Designing an antibody against a VapC toxin from Cyclobacterium

The binder covers a patch of helices and loops where hydrophobic side chains lie among charged and polar ones. The patch belongs to a VapC family toxin from a type II toxin-antitoxin system of Cyclobacterium, and the binder is an antibody Fv.

Target sequence: MKYLIDTHILLWYMVGDNRITQDTQTKIENIDNTVFLSNASLWEIAIKLNIGKLKLKGSLTDLEEYLNQKGFIILEFNFEDLETLQTLPFHHQDPFDRMIVSQAKSKSLEIITNDIQVLKYFG

Starting heavy and light chains: VH: QVQLVQSGAEVKKPGASVKVSCKASGYTFTDYYLSWVRQAPGQGLEWMGWIHPKRGVANYAQKLQGRVTMTTDTSTSTAYMELRSLRSDDTAVYYCARRKGRFSTELLLWGRGTLVTVSS VL: DIQMTQSPSSVSASVGDRVTITCRASQGFDDDLAWYQQKPGKAPKLLIYAADNLESGVPSRFSGSGSGTDFTLTISSLQPEDFATYYCQQEFNGRDTFGGGTKVEIK

The two are predicted to dock like this:
Amino acid sequence: MKYLIDTHILLWYMVGDNRITQDTQTKIENIDNTVFLSNASLWEIAIKLNIGKLKLKGSLTDLEEYLNQKGFIILEFNFEDLETLQTLPFHHQDPFDRMIVSQAKSKSLEIITNDIQVLKYFG
Amino acid sequence: QVQLVQSGAEVKKPGASVKVSCKASGYTFTDYYLSWVRQAPGQGLEWMGWIHPKRGVANYAQKLQGRVTMTTDTSTSTAYMELRSLRSDDTAVYYCARRKGRFSTELLLWGRGTLVTVSS
Amino acid sequence: DIQMTQSPSSVSASVGDRVTITCRASQGFDDDLAWYQQKPGKAPKLLIYAADNLESGVPSRFSGSGSGTDFTLTISSLQPEDFATYYCQQEFNGRDTFGGGTKVEIK
């Protein structure tokens, strides 16, 4: 299966937060699955670190090594993704979530999220 | 089953060294830092340090700098803590513990502890 | 390193009592404070992570609160299995610090 995780799923996974369900953890850790992470999520994390809304107990170098070790594939957006974003219904205003949704749709990836607003784009 | 299994109790004389082992099972050993925490009889918990299991980089409590060495063997999923130049006040139960997540500090998974007695 | 001052050092209480334990950090860093329970002869058990989140399997009578430098563990109605020693823990600059512990004893 090919999955795209949203930013809060990544953050919860990284700190071992119990809001990660066992099903989600299994999907991420199964070697037969391909798990993507959007560069929009990395951008959002960098912004949150800069403004003090997020603190990581480790360096950005440690984060990069961890993502590689876990086999996350970084997904860069392209113009096909932007075309999808341009026509995306406006269920909420979070620009990072909307980019992630656009990438999931244009690349036919199954999104992993618990955000009801994000799920509306697929319903 | 997810667990940390520690080596057995040891009795040492002052000036000796002790090396305690901690074998991990049921999870990917290299995903989590391992910490060592000791507790003298009737006393509180004292953090000793942590080790990055893949890189072998450790961070030690300032009080123990120069006397402690933490290592790992990823092929056996085993961590080691060696404390040198033992004194009677090093008598304690030594725990290994794994963090809840890679980027958190909470210690979720604990070994049962290893009693080290230092007596003259 | 930060210092973690835990109070009281002990409390005598009866089953059904509300028990409050405080932990004060010497400087405020973040709200990533943990609470542990330890019974004699056993390893510590994580109760609360990130100041106010219950670990899986921990009864709802336990709650955590606080931010900055001042944190509280509350047991809303003490049960016989709750007589134990409780520790807070936080990390600063890559080094962990535990509080001195609070022993909850039967009255």

Residues are numbered sequentially along each chain. Each candidate is made from the best design so far, called the parent, and compared with it. Nothing here is measured in a lab: structures and outcomes alike are computed.

What is the verdict on heavy-chain Phe103Trp with light-chain Arg95Ile? Phe103 nestles among the target's Met14, Asp62, Leu63 and Tyr66, while Arg95 makes no lasting contact. The prediction is unfavorable, with far weaker binding. The model cannot place this binder reliably, so new contacts are unknown. Tryptophan may be too bulky for the site, though the other change could also be responsible.

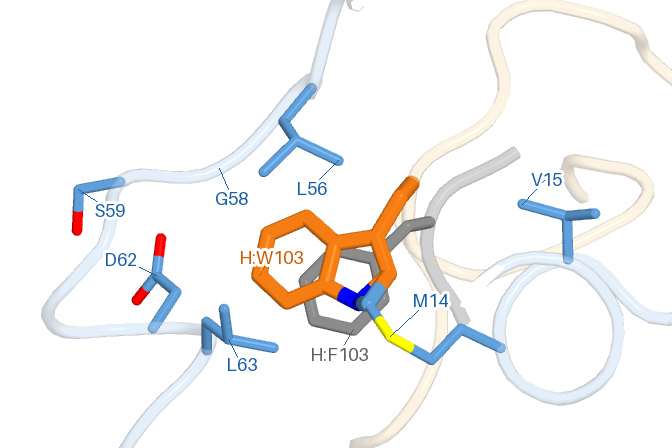
Heavy-chain Phe103Trp near the target's Met14, Leu56, Asp62 and Leu63, with the old side chain gray, the new one orange and target residues blue. The close-ups each come from a single predicted structure, whose polar contacts are dashed; the description keeps to bonds found in a majority of the models.

Is heavy-chain Arg99Tyr likely to make the binder stickier? Arg99 only grazes the target's Lys57. Yes, it is predicted to be far stickier, and this candidate becomes the parent. Tyr99 lies against Lys57, probably giving the lysine's long carbon chain a ring to rest on while removing a repelling positive charge.

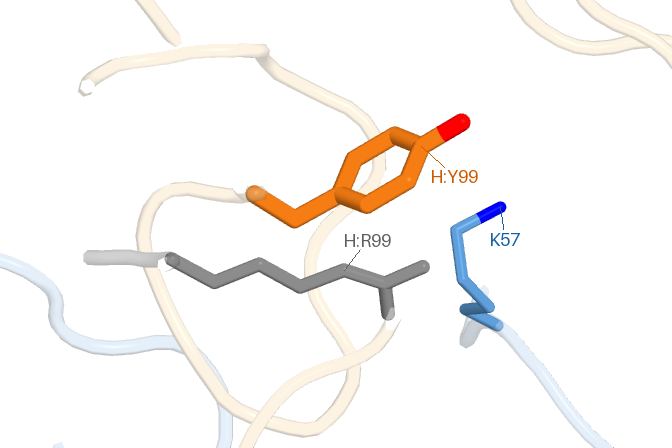
Heavy-chain Arg99Tyr beside the target's Lys57.

Would a candidate with light-chain Asp32Ile and Asp96Ala beat the parent? Asp32 forms a salt bridge with the target's Lys55, and Asp96 brushes Lys57. Probably not; the two are predicted to be about even. Ile32 still touches Lys55, Ala96 loses contact, and light-chain Glu91 gains a salt bridge to the target's Lys57, perhaps offsetting the lost one.

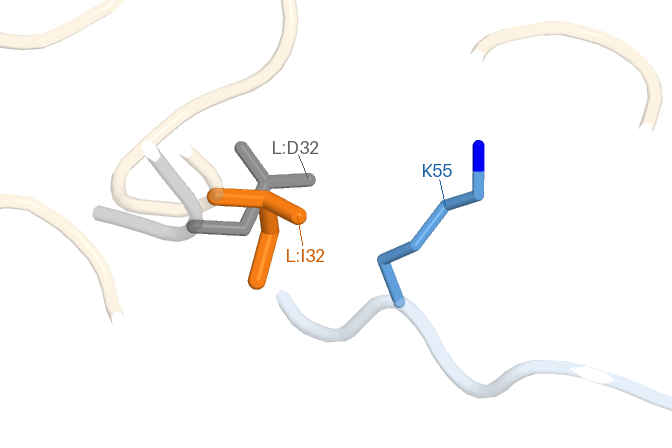
Light-chain Asp32Ile beside the target's Lys55.

Do heavy-chain Phe103Leu and light-chain Glu91Asp raise binding? In this parent, Phe103 also reaches the target's Leu56 and Lys57, and Glu91's backbone hydrogen-bonds to Lys55. They don't; they lower predicted binding. Leu103 loses the target's Asp62 and Tyr66 and a backbone bond to Met14, while Asp91 keeps its bond and adds a salt bridge to Lys57. Leucine may underfill the site, although neither change is tested alone.

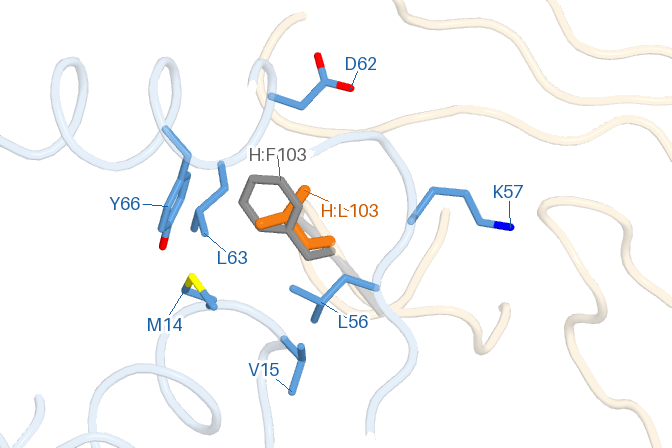
Heavy-chain Phe103Leu among the target's Met14, Leu56, Asp62, Leu63 and Tyr66.

How do heavy-chain Tyr33Asn and light-chain Tyr49Asn fare? Tyr33 leans on the target's Lys57 and hydrogen-bonds to Asp62. Tyr49, a framework residue, covers and hydrogen-bonds to the target's Asp17 and Asn18. Predicted binding is far weaker. Asn33 bonds only to Lys57's backbone, and Asn49 just skims Asp17 and Arg19. Asparagine probably lacks the reach and broad face of tyrosine at one or both sites.

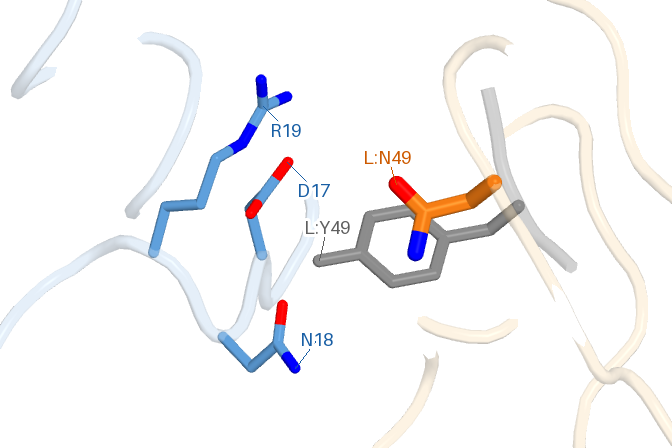
Light-chain Tyr49Asn near the target's Asp17, Asn18 and Arg19.

Will heavy-chain Tyr33Asn and Ser104Ile, with light-chain Phe29His, make the binder stickier? Tyr33 meets the target's Lys57 and Asp62, Ser104 sits against Val15, and Phe29 is just within reach of Gly52. No, it is expected to be far less sticky. No dependable arrangement of the complex emerges, so contacts cannot explain the result, though Tyr33Asn is shared with the previous candidate.

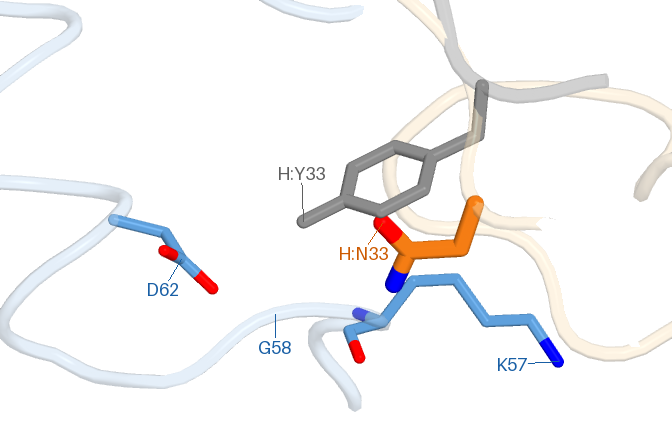
Heavy-chain Tyr33Asn near the target's Lys57, Gly58 and Asp62.

If built, would heavy-chain Tyr33Gly with light-chain Phe29Trp and Asn53Phe outdo the parent? Besides Tyr33's contacts with the target's Lys57 and Asp62, Phe29 grazes Gly52 and Asn53 grazes Arg19. Probably not; it is predicted to fall short. Trp29 and Phe53 settle against the target's Lys55 and Arg19, respectively, but Gly33 loses touch. The added rings may not make up for the missing tyrosine.

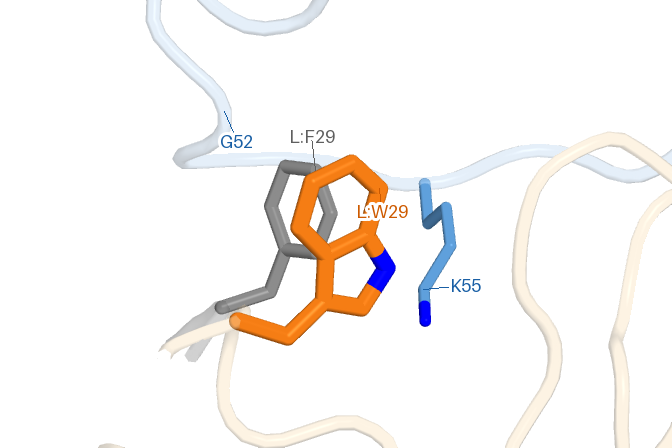
Light-chain Phe29Trp near the target's Gly52 and Lys55.

Does pairing heavy-chain Arg102Glu with light-chain Asp32Asn raise binding? Arg102 rests on the target's Tyr66 and bonds backbone to backbone with Met14, while Asp32 pairs with Lys55. It does in the prediction, and this becomes the parent. Glu102 keeps both contacts and adds a salt bridge to the target's Lys70; Asn32 stays against Lys55 without one. Nearby, heavy-chain Lys54 and Arg55 gain contacts with the target's Gln69 and Asp62, respectively. An acid plausibly suits the neighborhood of Lys70, but the two changes share the credit.

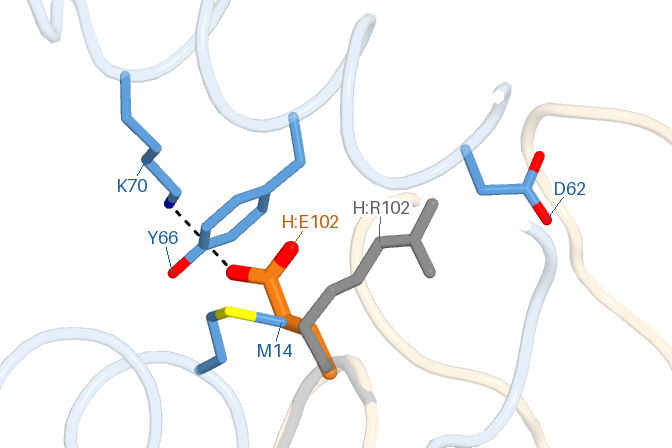
Heavy-chain Arg102Glu near the target's Met14, Tyr66 and Lys70.

What is the verdict on light-chain Asp30Tyr? Asp30 has only a glancing contact with the target's Gly52. The prediction is indifferent, with no real change. Tyr30 lies against the target's Gly52 and Lys55, and light-chain Glu91 trades its backbone bond to Lys55 for a salt bridge. The extra contact apparently adds little by itself.

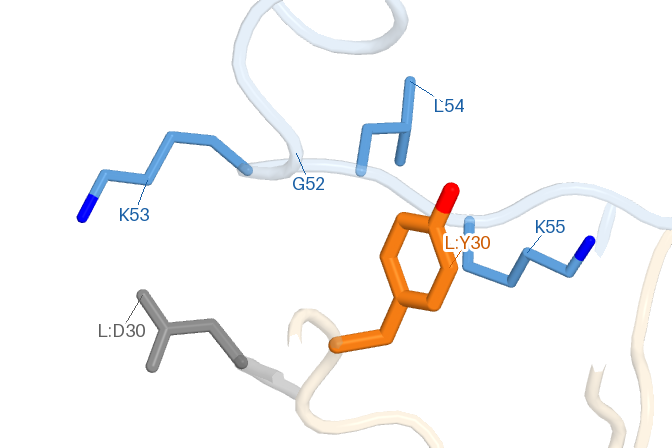
Light-chain Asp30Tyr beside the target's loop from Gly52 to Lys55.

Is heavy-chain Ala58Thr likely to tighten the grip? Ala58 has no regular partner on the target. No, binding is expected to stay about the same. Thr58 finds no partner either, presumably lying too far away to matter, although light-chain Asn32 slips off the target's Lys55.

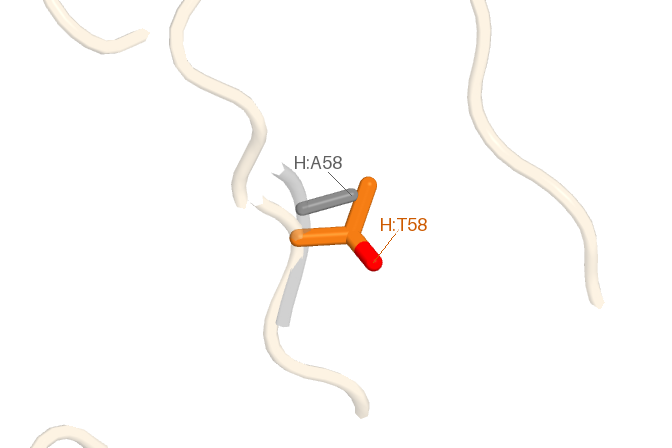
Heavy-chain Ala58Thr, with no target residue near enough to draw.

Would heavy-chain Asp31Ala and Ser104Asn, with light-chain Glu55Ser, beat the parent? Asp31 bonds to the target's Gln69 and Lys70, Ser104 touches Val15, and Glu55 hydrogen-bonds to Asn18. Probably not; the candidate is predicted to fall far short. Asn104 adds a bond to Val15's backbone, but Ala31 and Ser55 both lose contact. Removing polar anchors on two sides of the patch may be the cost, or asparagine may crowd position 104.

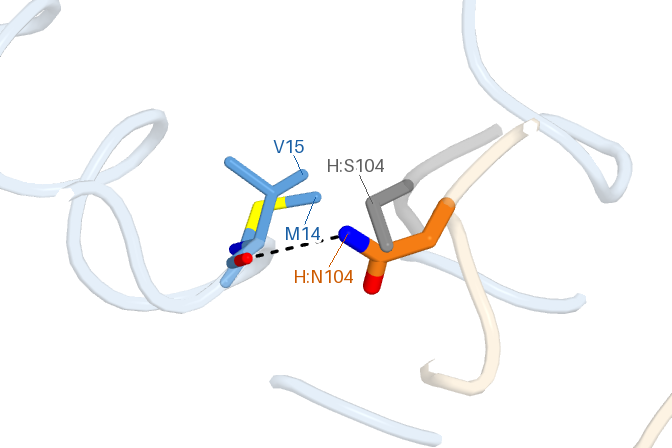
Heavy-chain Ser104Asn beside the target's Met14 and Val15.

Does light-chain Phe92Tyr raise binding? Phe92 only brushes the target's Lys55. It doesn't; predicted binding is essentially flat. Tyr92 makes no persistent contact, so its hydroxyl seems to have nothing to grip, and light-chain Glu91 loses its backbone bond to the target's Lys55.

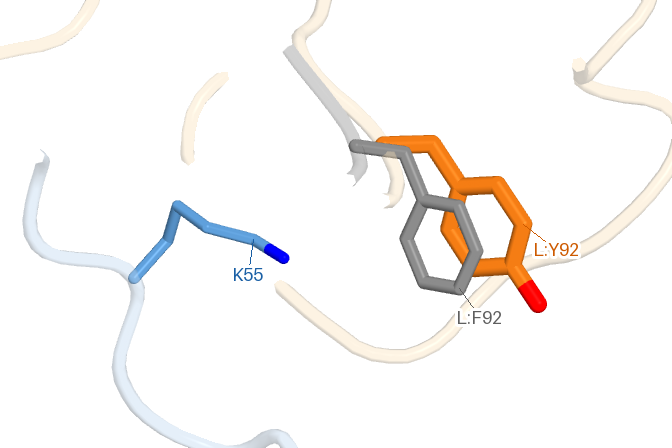
Light-chain Phe92Tyr near the target's Lys55.

How does heavy-chain Lys100Asn fare with light-chain Phe29Met and Tyr49Ser? Lys100 hydrogen-bonds to the target's Asn18 and Gly16 backbone, Phe29 now rests on Lys55, and Tyr49 holds Asp17 and Asn18. The computed verdict is far weaker binding. Asn100 and Met29 hardly reach the target, and Ser49 loses it. Shortening both residues 100 and 49 probably loosens the hold on the target's Gly16 to Asn18 loop.

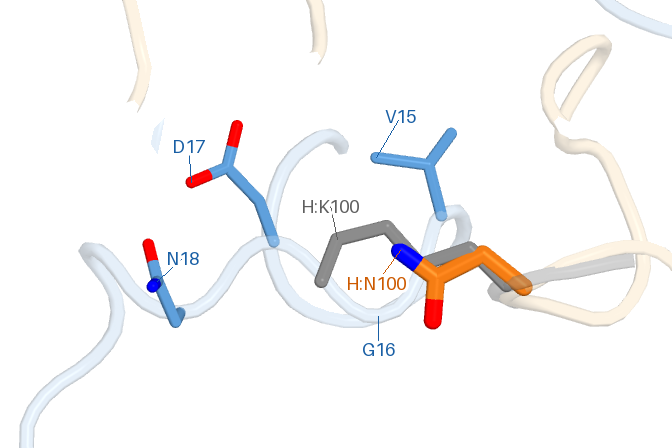
Heavy-chain Lys100Asn near the target's Val15, Gly16, Asp17 and Asn18.

Are heavy-chain Ser104Gln and Thr105Tyr, with light-chain Phe92Asp, likely to add stickiness? Ser104 sits against the target's Val15, while Thr105 and Phe92 skim Lys57 and Lys55, respectively. No, the binder is predicted to be far less sticky. Gln104 bonds to Val15's backbone, Tyr105 spreads across the target's Lys55 to Lys57, and Asp92 stays marginal. Yet heavy-chain Asp31, Lys54 and Arg55 lose contacts with the target's helix around Asp62 to Lys70, suggesting that the added bulk shifts the binder.

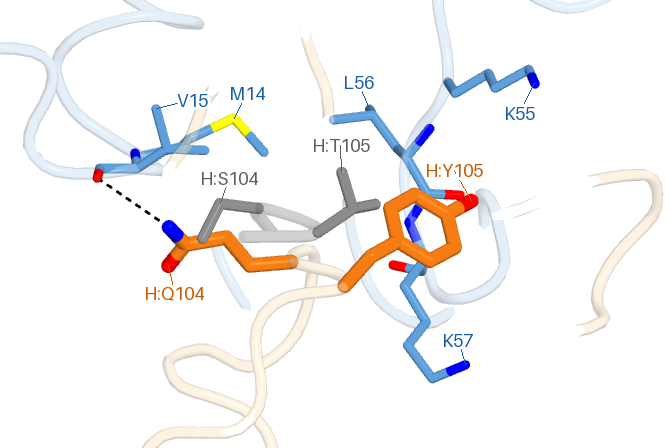
Heavy-chain Thr105Tyr and Ser104Gln near the target's Val15, Lys55, Leu56 and Lys57.

Would heavy-chain Glu106Thr with light-chain Asp30Tyr and Phe92Tyr outperform the parent? Glu106 makes no lasting contact, and Asp30 and Phe92 graze the target's Gly52 and Lys55, respectively. Most likely, yes: predicted binding improves, and this becomes the parent. Tyr30 covers Gly52 and Lys55, and light-chain Glu91 again forms a salt bridge with Lys55, while Thr106 and Tyr92 stay out of contact. Each tyrosine was neutral alone, so the gain may come from Thr106 or from the combination; the contacts do not explain it.

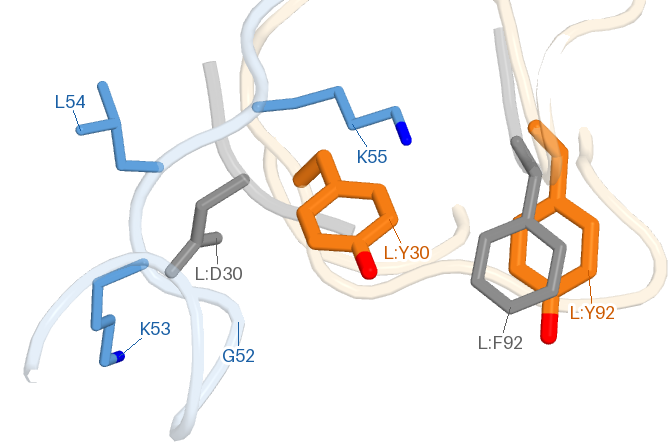
Light-chain Asp30Tyr and Phe92Tyr near the target's loop from Gly52 to Lys55.

Does light-chain Leu54Phe raise binding? Leu54 lies at the fringe of the target's Asn18. It doesn't; modelled binding stays about level. Phe54 hydrogen-bonds to Asn18 through its own backbone, so the larger side chain probably contributes little.

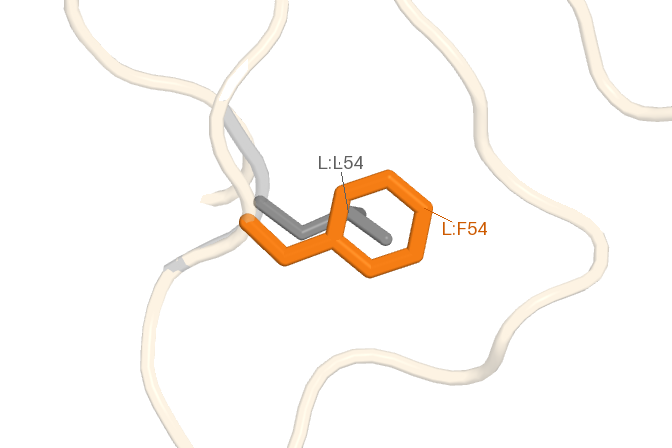
Light-chain Leu54Phe, with no target residue close enough to show.

What is the verdict on heavy-chain Glu102Arg with light-chain Ser56Tyr? Glu102 meets the target's Met14, Tyr66 and Lys70, and Ser56 brushes Asn18. The prediction is unfavorable, with weaker binding. Tyr56 settles against Asn18, but Arg102 lacks the Lys70 salt bridge, and heavy-chain Lys54 and Arg55 give up the contacts that arrived with Glu102. This supports an acid at position 102, though Tyr56 could contribute to the drop.

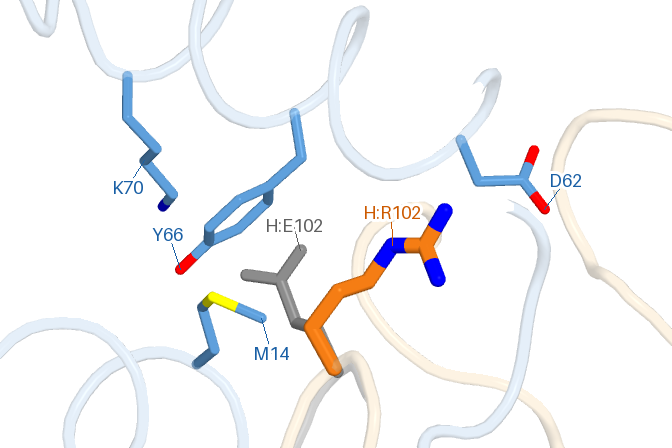
Heavy-chain Glu102Arg near the target's Met14, Tyr66 and Lys70.

The best design overall carries heavy-chain Arg99Tyr, Arg102Glu and Glu106Thr, with light-chain Asp30Tyr, Asp32Asn and Phe92Tyr. Its interface is modelled with confidence, and it is predicted to bind far better than the start.

Final sequences: VH: QVQLVQSGAEVKKPGASVKVSCKASGYTFTDYYLSWVRQAPGQGLEWMGWIHPKRGVANYAQKLQGRVTMTTDTSTSTAYMELRSLRSDDTAVYYCARYKGEFSTTLLLWGRGTLVTVSS VL: DIQMTQSPSSVSASVGDRVTITCRASQGFYDNLAWYQQKPGKAPKLLIYAADNLESGVPSRFSGSGSGTDFTLTISSLQPEDFATYYCQQEYNGRDTFGGGTKVEIK

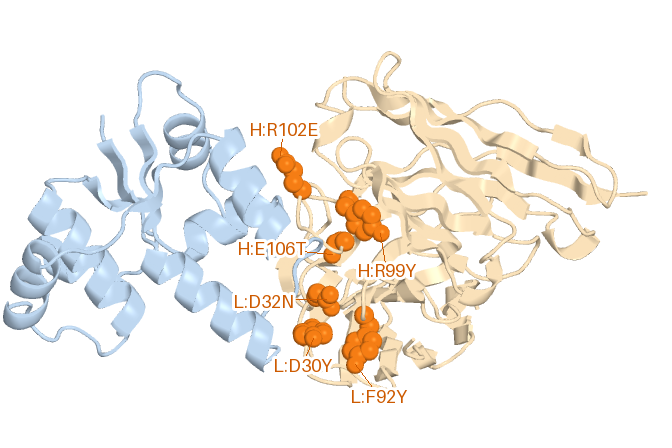
The whole final complex, with the target pale blue, the binder pale orange and side chains that differ from the start as orange spheres.

What does this target want from a binder? The predictions favor phenylalanine at heavy-chain 103, among the target's Met14, Leu56, Leu63 and Tyr66, and aromatic rings around the target's Lys57, supplied by heavy-chain Tyr33, Trp50 and Tyr99. Tyr99 is the only gain traced to a single change. They also favor matched charges: heavy-chain Glu102 facing the target's Lys70, heavy-chain Lys54 and Arg55 facing Glu65 and Asp62, and light-chain Glu91 facing Lys55. The target's Gly16 to Asn18 loop is held by long hydrogen-bonding side chains, namely heavy-chain Lys100 and light-chain Tyr49 and Glu55.

The predictions argue against arginine at heavy-chain 99. More tentatively, since these changes come in groups, they argue against arginine at heavy-chain 102, resizing Phe103, enlarging Ser104 or Thr105, and shortening Tyr33 or the residues that hold that loop. Extra contacts at the rim, on their own, are expected to bring little.